The starting design is an 88-residue helical minibinder that lays its first helix across a MarR family transcriptional regulator from Polynucleobacter, with its fourth helix leaning on the target's N-terminal end. All structures and outcomes here are computed predictions, and none has been measured.

Target sequence: MLEYLSKIDKARSINKSYHLNDRQVLILDYICEKYLTNKACHVKEIILLKTVGSQATLHAVTKELARLDLIKVGIDSVDNRIKNVLPTSLALKRLKTLVAIFMDSP

Starting binder sequence: MSIRSVILILMFAQLASSFNLSKEEIEDAFLDYAAALGMDKKKAEERLKEILSQNSDSGSDEDIKKLIAELIKALMEFAKESDSEESQ

The predicted pose of the binder on its target:
């Protein structure tokens, strides 16, 4: 029990070093998970997560993640109402750090 | 255990621990993330029922934290079992 909580605490420290709040962490992890399955992540699909709340909150989260250079937001070339998001190399570096915490059994 | 499995478990842990979800919402999230990890729905429901039967239903913050820790452990055990079966 305490072993898993220690890993969670380490992960929270890493996220704090990237200047992320809890909502930003969840959204960034979702984007990364979709990227690993080779699926486009549409901004409107993120709104379906109960933790995001309003569309205004989602827009604020994506804007901040882009400012932090953790995602790149683009407008779909076919439908201008659709925004696609991808993680940056910095976001993937963060992900590798988090994975190492959980795959290393200290 | 795959990189994707680690992300999914971290997402569940973040959701359950930081967003003041009700016990029912935490249970529903567990089933959603278990499904995303590839766990059989019936097996996930049975595991959840087993964990719930072993924990107090008082709804206190301490009991909820214990529940969350047990659910995280269950997801990790499943992710490790899947890797072991494939490597056989």
């Amino acid at each position: 029990m305490l072993e898993y909580l220690s890993k969670i605490d380490k992960a929270r420290s890493i996220n704090k070093s990237y200047h992320l709040n809890d909502r930003q962490v969840l959204i960034l992890d979702y984007i990364c998970e979709k990227y690993l399955t080779n699926k486009a992540c549409h901004v409107k699909e993120i709104i379906l997560l109960k933790t995001v709340g309003s569309q205004a909150t989602l827009h604020a989260v994506t804007k901040e993640l882009a400012r932090l250079d953790l995602i790149k937001v683009g407008i779909d070339s076919v439908d201008n109402r659709i925004k696609n998001v991808l993680p940056t190399s910095l976001a993937l570096k963060r992900l590798k750090t988090l994975v190492a915490i959980f795959m290393d059994s200290p | 255990m795959s990189i994707r499995s680690v992300i999914l478990i971290l997402m569940f842990a973040q959701l359950a621990s930081s967003f003041n979800l009700s016990k029912e919402e935490i249970e529903d999230a567990f089933l959603d993330y278990a499904a995303a990890l590839g766990m059989d729905k019936k097996k996930a429901e049975e595991r959840l029922k087993e964990i719930l039967s072993q924990n107090s239903d008082s709804g206190s913050d301490e009991d909820i934290k214990k529940l969350i820790a047990e659910l995280i452990k269950a997801l990790m055990e499943f992710a490790k079992e899947s890797d072991s079966e494939e490597s056989q």

At one end of helix 1, the binder's I3, V6 and L10 cover a hydrophobic patch that includes target L98, V99 and F102, while R4 forms a salt bridge with target E33. In the middle, I7 and M11 lie along the target helix bearing L26 and D29. At the far end, Q14, S18 and the loop residue F19 gather around target D22. This design is our first baseline.

What happens with S18V, F19Y and K73R? The result is a poorer predicted binder. Valine cannot make the serine's hydrogen bond to target D22, and R73 in helix 4 leaves target Y4. Y19 gains a hydrogen bond to the backbone of target R23 but gives up contact with D22. Any of these changes could contribute.

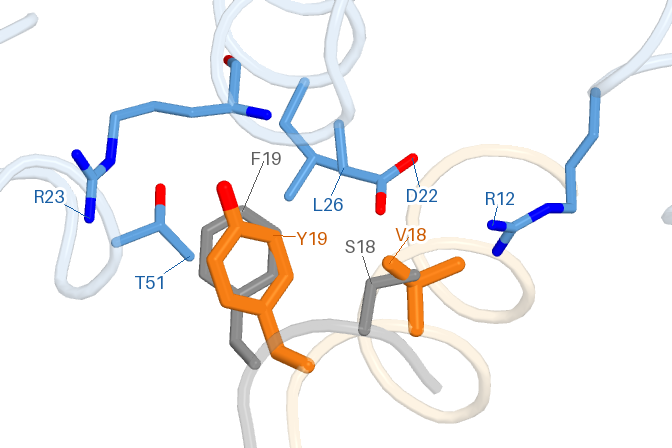
F19Y and S18V near target D22, R23 and L26, with old side chains gray, new ones orange and target residues blue. Dashes in these pictures mark polar contacts in a single prediction; the text goes by what most predictions agree on, which may be fewer bonds.

How do R4M, V6R and L8V fare, early in helix 1? They are disfavored by the calculation. Methionine forfeits the salt bridge to target E33, and V8 loses that residue too. R6 brings a charge to the hydrophobic patch and leaves target F102 for M103. The whole binder shifts, suggesting that this end helps set its position.

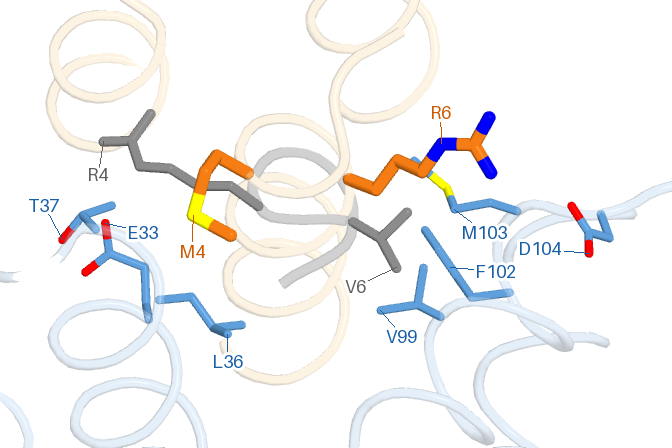
R4M and V6R beside target E33, T37, V99 and F102.

What about I7V, L10M, A36Q and K65R? This is a better predicted binder, and all four carry forward into the baseline. The smaller V7 keeps target D29, E33 and L95, while flexible M10 adds target V99 to L98 and F102. R65 reaches target L5, and Q36 in helix 2 has no lasting contact. Binder Q14 also gains a hydrogen bond to the backbone of target D22. Helix 1 may sit more snugly, though no single substitution can take the credit.

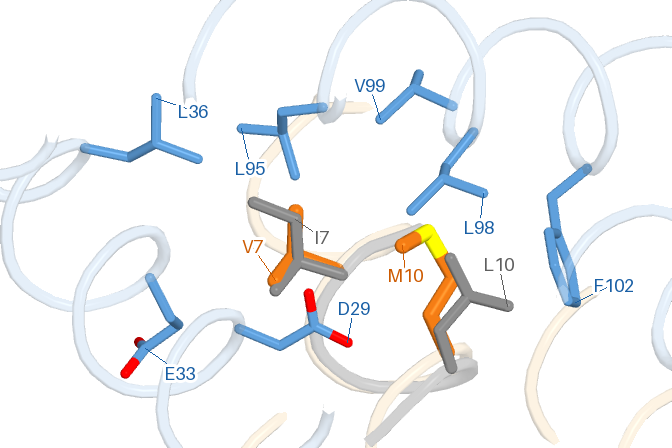
I7V and L10M among target D29, E33, L95, V99 and F102.

Where do M10I, L15G and I72K lead? They are expected to hurt badly, and the binder can no longer be placed reliably, so there are no new contacts to read. Plausibly, branched isoleucine fits the hydrophobic patch less well, glycine loosens helix 1, and lysine puts a charge where I72 met target Y4 and I8.

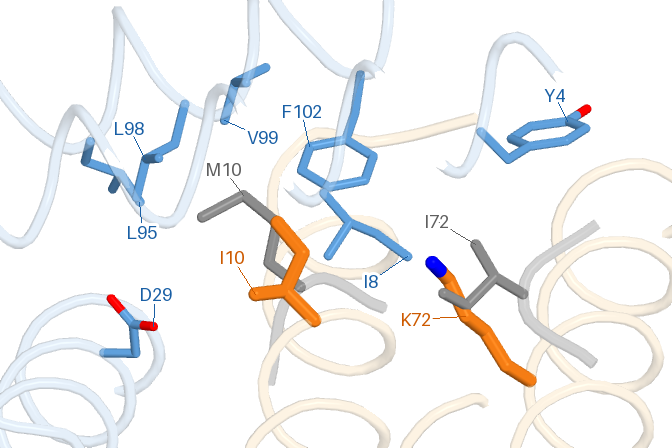
M10I and I72K with target Y4, I8, L98 and F102.

What is the effect of M11N, S17T and K73E? It is computed to be unfavorable. M11 spans target L26, D29 and Y30, whereas the short, polar asparagine reaches only D29. T17 gains hydrogen bonds to target R12, and E73 stays against target Y4 despite its reversed charge. Extra hydrogen bonds do not guarantee a better design.

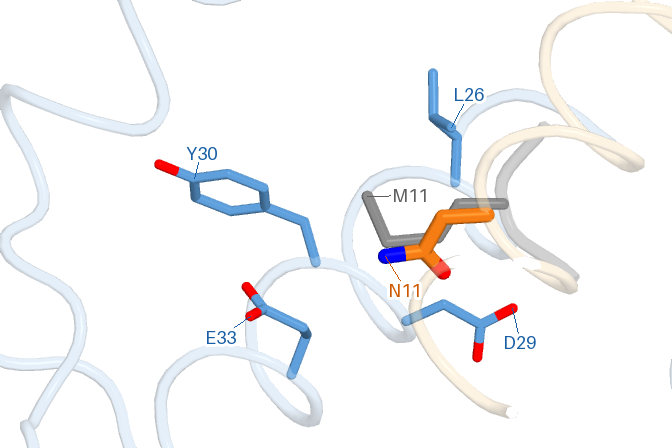
M11N facing target L26, D29, Y30 and E33.

How does the design respond to M11Q, Q14H, E62Y and K80F? Predicted binding is about the same, so the baseline stays. Q11 trades contact with target L26 and Y30 for a hydrogen bond to the D29 backbone, so methionine's broad reach appears replaceable. H14 preserves the bond to the backbone of target D22. Neither helix 4 substitution makes a lasting contact.

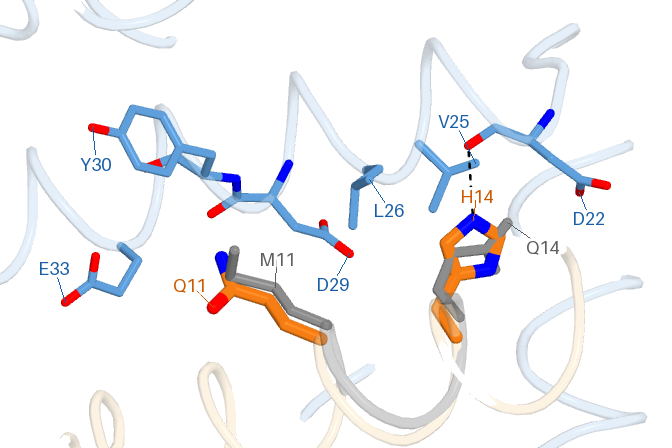
Q14H and M11Q along target D22, V25, L26 and D29.

What comes of Q14N, F19K and A69V? The design is a far poorer predicted binder. Asparagine, one carbon shorter than glutamine, loses the hydrogen bonds to target D22. K19 abandons the surface of target D22, R23, L26 and T51 that the phenyl ring covered. V69 adds target M1, but the far end of helix 1 seems to have lost its anchors.

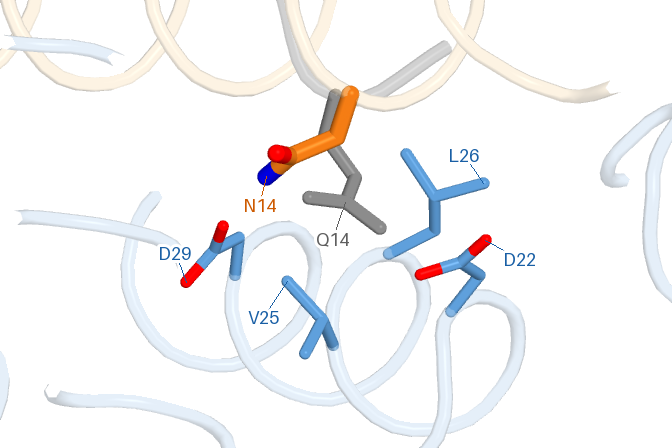
Q14N next to target D22, V25 and L26.

And V7N, Q14K, S18N and R65M? The calculation disfavors them. N7 bonds to the backbone of target D29 but puts a polar group beside target L95. K14 swaps glutamine's hydrogen bonds for a salt bridge with target D22, which N18 still touches, and M65 only grazes target L5. Charge pairing may be no substitute for glutamine's geometry, though the other changes cloud that reading.

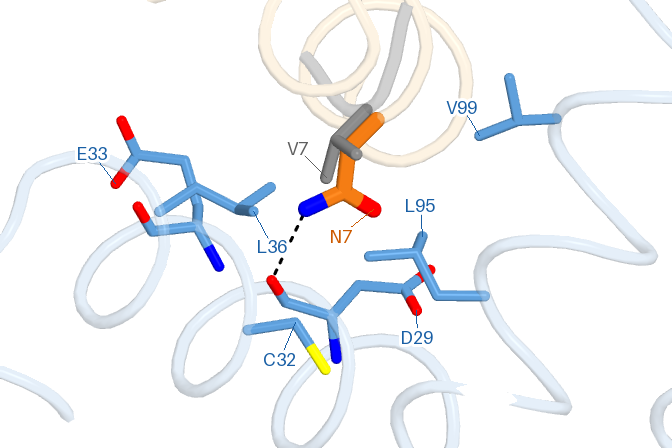
V7N beside target D29, E33 and L95.

What do the smaller side chains of I3V, V6A and L8A do? They are computed to be strongly unfavorable. V3 and A8 fall out of contact, and A6 keeps target M103 but loses V99 and F102. Binder R4, though unchanged, loses its salt bridge to target E33. Hydrophobic bulk here probably holds the neighboring residues in place too.

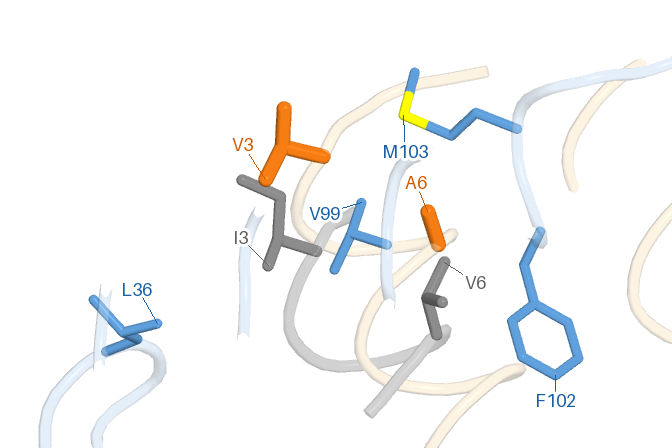
V6A and I3V opposite target V99, F102 and M103.

How do I3L, S17N and F19I compare with the baseline? They are expected to hurt. L3 adds target L36 and N17 settles against target I8, but I19 keeps none of the aromatic ring's contacts. Hydrophobicity alone seems insufficient at position 19, where a broad, flat side chain may be needed to reach the surface.

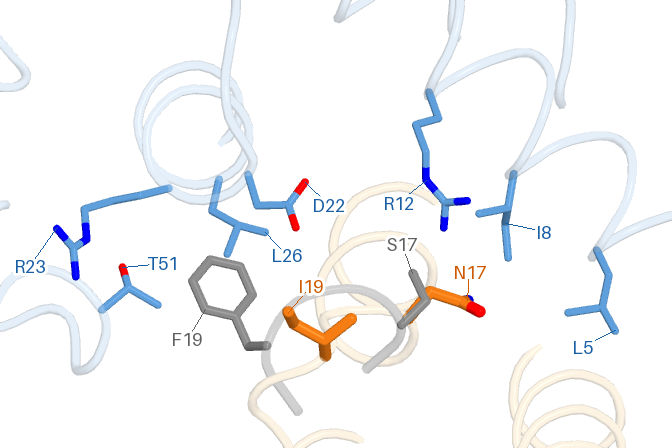
F19I and S17N with target I8, D22, L26 and T51.

What follows from G59L, E70L and K80R? The calculation favors them, and all three join the baseline. L59 in a loop and L70 in helix 4 make no lasting target contact, while R80 only brushes target Y4, F102 and M103. The contacts do not explain the gain, which could come from the binder's own fold.

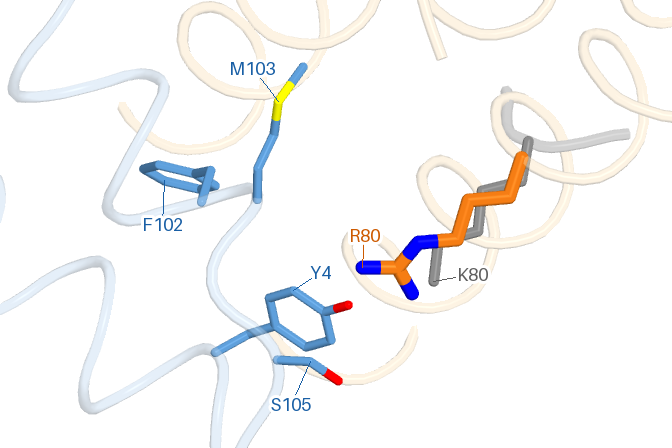
K80R near target Y4, F102 and M103.

Do V6I, K73M and R80Q change the picture? They give a poorer predicted binder. I6 touches the same target V99, F102 and M103 as valine, and M73 stays on target Y4. Q80 loses arginine's faint contacts, and binder R65 slips off target L5. These modest differences leave the cause uncertain.

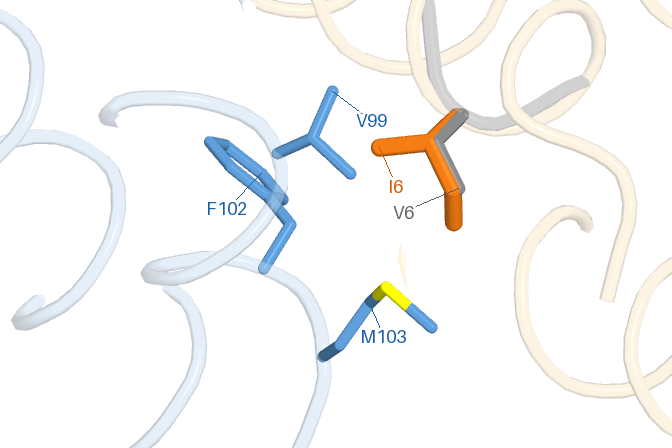
V6I against target V99, F102 and M103.

What happens under S2Y, R4K, F19H and M76F? The set is computed to be unfavorable. K4 keeps the positive charge but loses the salt bridge to target E33, and the more polar H19 scarcely reaches target D22. Y2 finds no steady partner, while F76 adds target F102. A looser hold at both ends of helix 1 is a likely explanation.

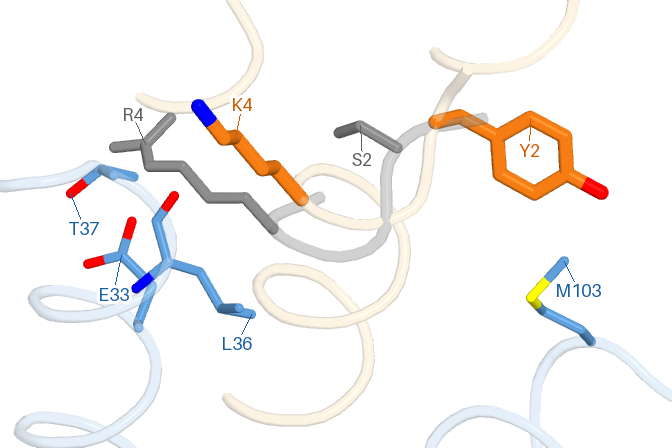
R4K and S2Y with target E33, L36, T37 and M103.

How about I3E, V6I and I72V? They are computed to be roughly neutral, and the baseline is kept. E3 only skims target L36, K96 and V99, I6 retains valine's partners, and V72 keeps target Y4 while losing I8. Position 3 looks tolerant, and V6I now seems less likely to explain the earlier setback with K73M and R80Q.

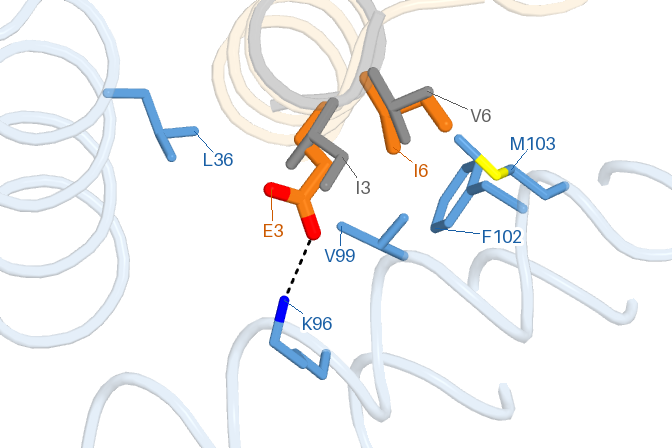
V6I and I3E near target L36, K96, V99 and F102.

Where do L8R, Q14L and A69V leave the design? It is disfavored by the calculation. R8 gains a salt bridge with target E33, and V69 extends from target L5 to M1 and Y4. L14 still rests on target V25 and L26 but cannot hydrogen-bond to D22 through its side chain, a loss that may outweigh those gains.

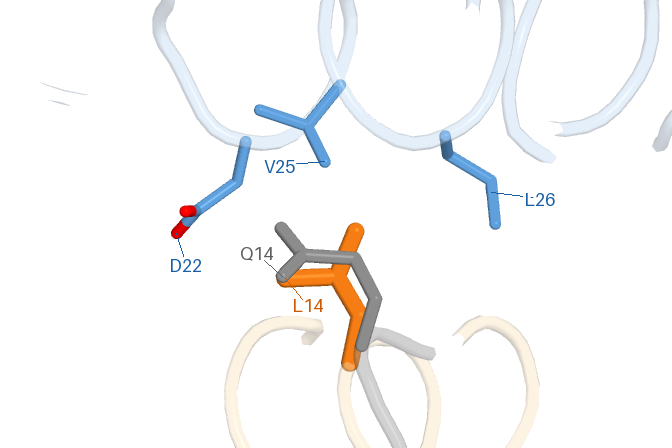
Q14L facing target D22, V25 and L26.

What do V6L, R65H and I68V bring? They are expected to hurt. L6 keeps target V99 and M103 but misses F102, H65 has only a light touch on target L5, and position 68 stays out of contact. Binder M10 also loses target V99. Leucine branches farther from the backbone than valine or isoleucine and may fit this patch less well.

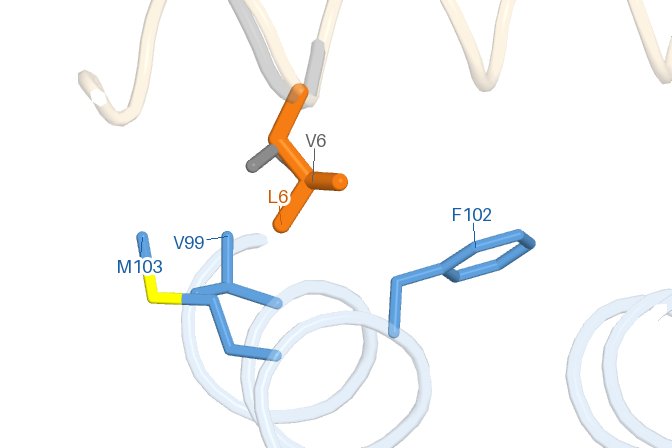
V6L beside target V99, F102 and M103.

How does the combination of I3V, R4L, M10R and R80I fare? It is strongly disfavored by the calculation. R10 forms a salt bridge with target D29, but it also lies against hydrophobic target L98 and F102, close to the like charge of target R94. L4 cannot pair with the charge of target E33, V3 adds target L36, and I80 loses contact. A misplaced charge and a missing one probably both matter.

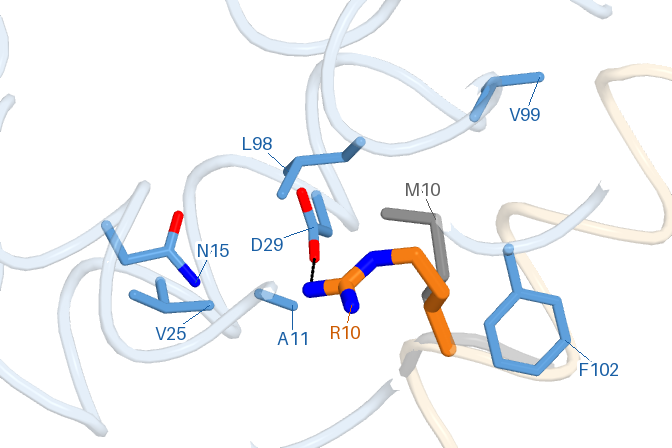
M10R among target D29, L98, V99 and F102.

What results from Q14F, R65A and M76F? The design is a poorer predicted binder. F14 touches target D22 and V25 without glutamine's hydrogen bonds. In helix 4, A65 no longer reaches target L5, and F76 moves from target Y4 to F102. Both the lost bonds and the reduced contact with the target's N-terminal helix could be responsible.

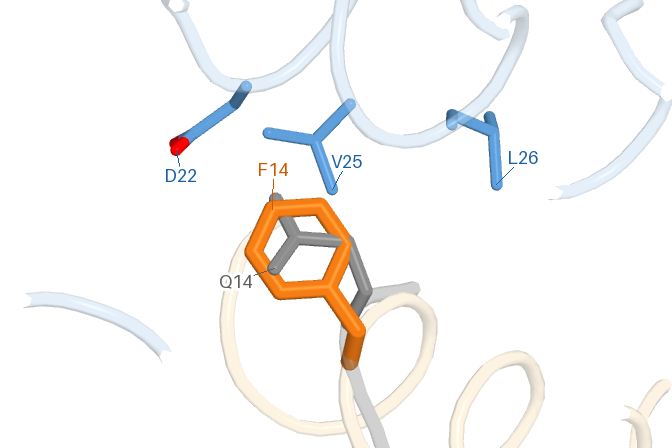
Q14F next to target D22, V25 and L26.

What do R4K, F19Y and K66Q do together? They are expected to hurt a great deal. This time K4 keeps the salt bridge to target E33, although it loses L36. Y19 again bonds to the backbone of target R23, Q66 gives up a faint contact with target L2, and binder M11 loses target L26. These changes do not readily explain so large a drop.

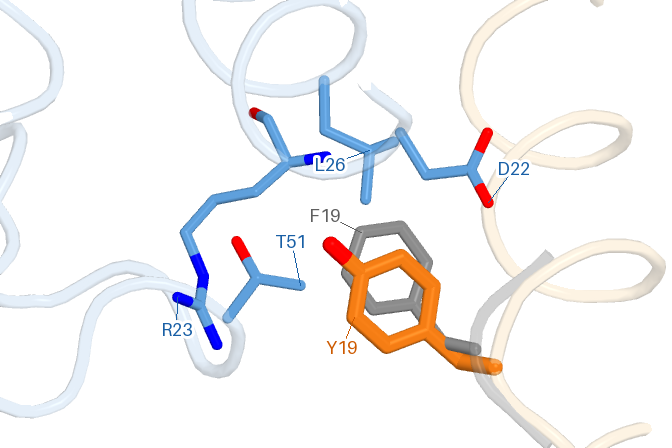
F19Y with target D22, R23, L26 and T51.

The best design overall carries I7V, L10M, A36Q, G59L, K65R, E70L and K80R. It is a far better predicted binder than the starting design, and its interface is modelled with confidence.

Final binder sequence: MSIRSVVLIMMFAQLASSFNLSKEEIEDAFLDYAAQLGMDKKKAEERLKEILSQNSDSLSDEDIRKLIALLIKALMEFARESDSEESQ

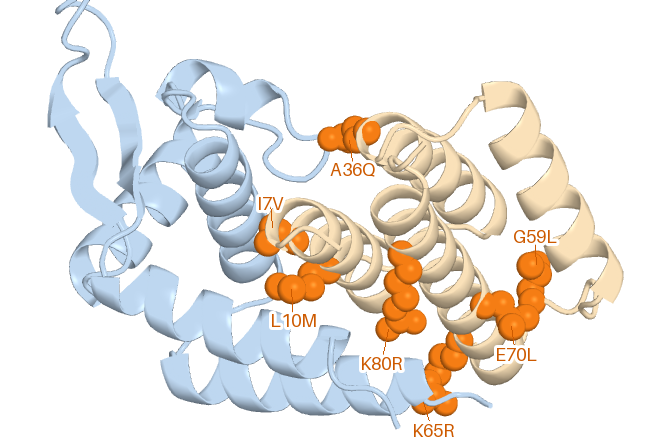
The final complex, with the target pale blue, the binder pale orange and side chains that differ from the start as orange spheres.

So what does this target want? Every trial changed several residues, so the preferences at single positions are inferences. The predictions favor a helix with a hydrophobic face and a polar anchor at each end. Valine or isoleucine at binder position 6 and methionine at 10 suit the patch around target V99 and F102, with valine at 7 against target L95. At one end, the favored anchor is arginine at 4, paired with target E33. At the other it is glutamine at 14, or perhaps histidine, bonding to the backbone of target D22, with phenylalanine at 19 covering the adjacent surface. Binder R65, A69, I72, K73 and M76 add a second strip along target Y4, L5 and I8, while binder positions 3 and 11 can accept some polar residues.

The predictions disfavor designs that put a charge at 6 or 10, shrink 3, 6 and 8 together, or give 14 a shorter, nonpolar or positively charged side chain. Every design that replaces R4 or F19 is also computed to be poorer, even with relatives as close as lysine and tyrosine.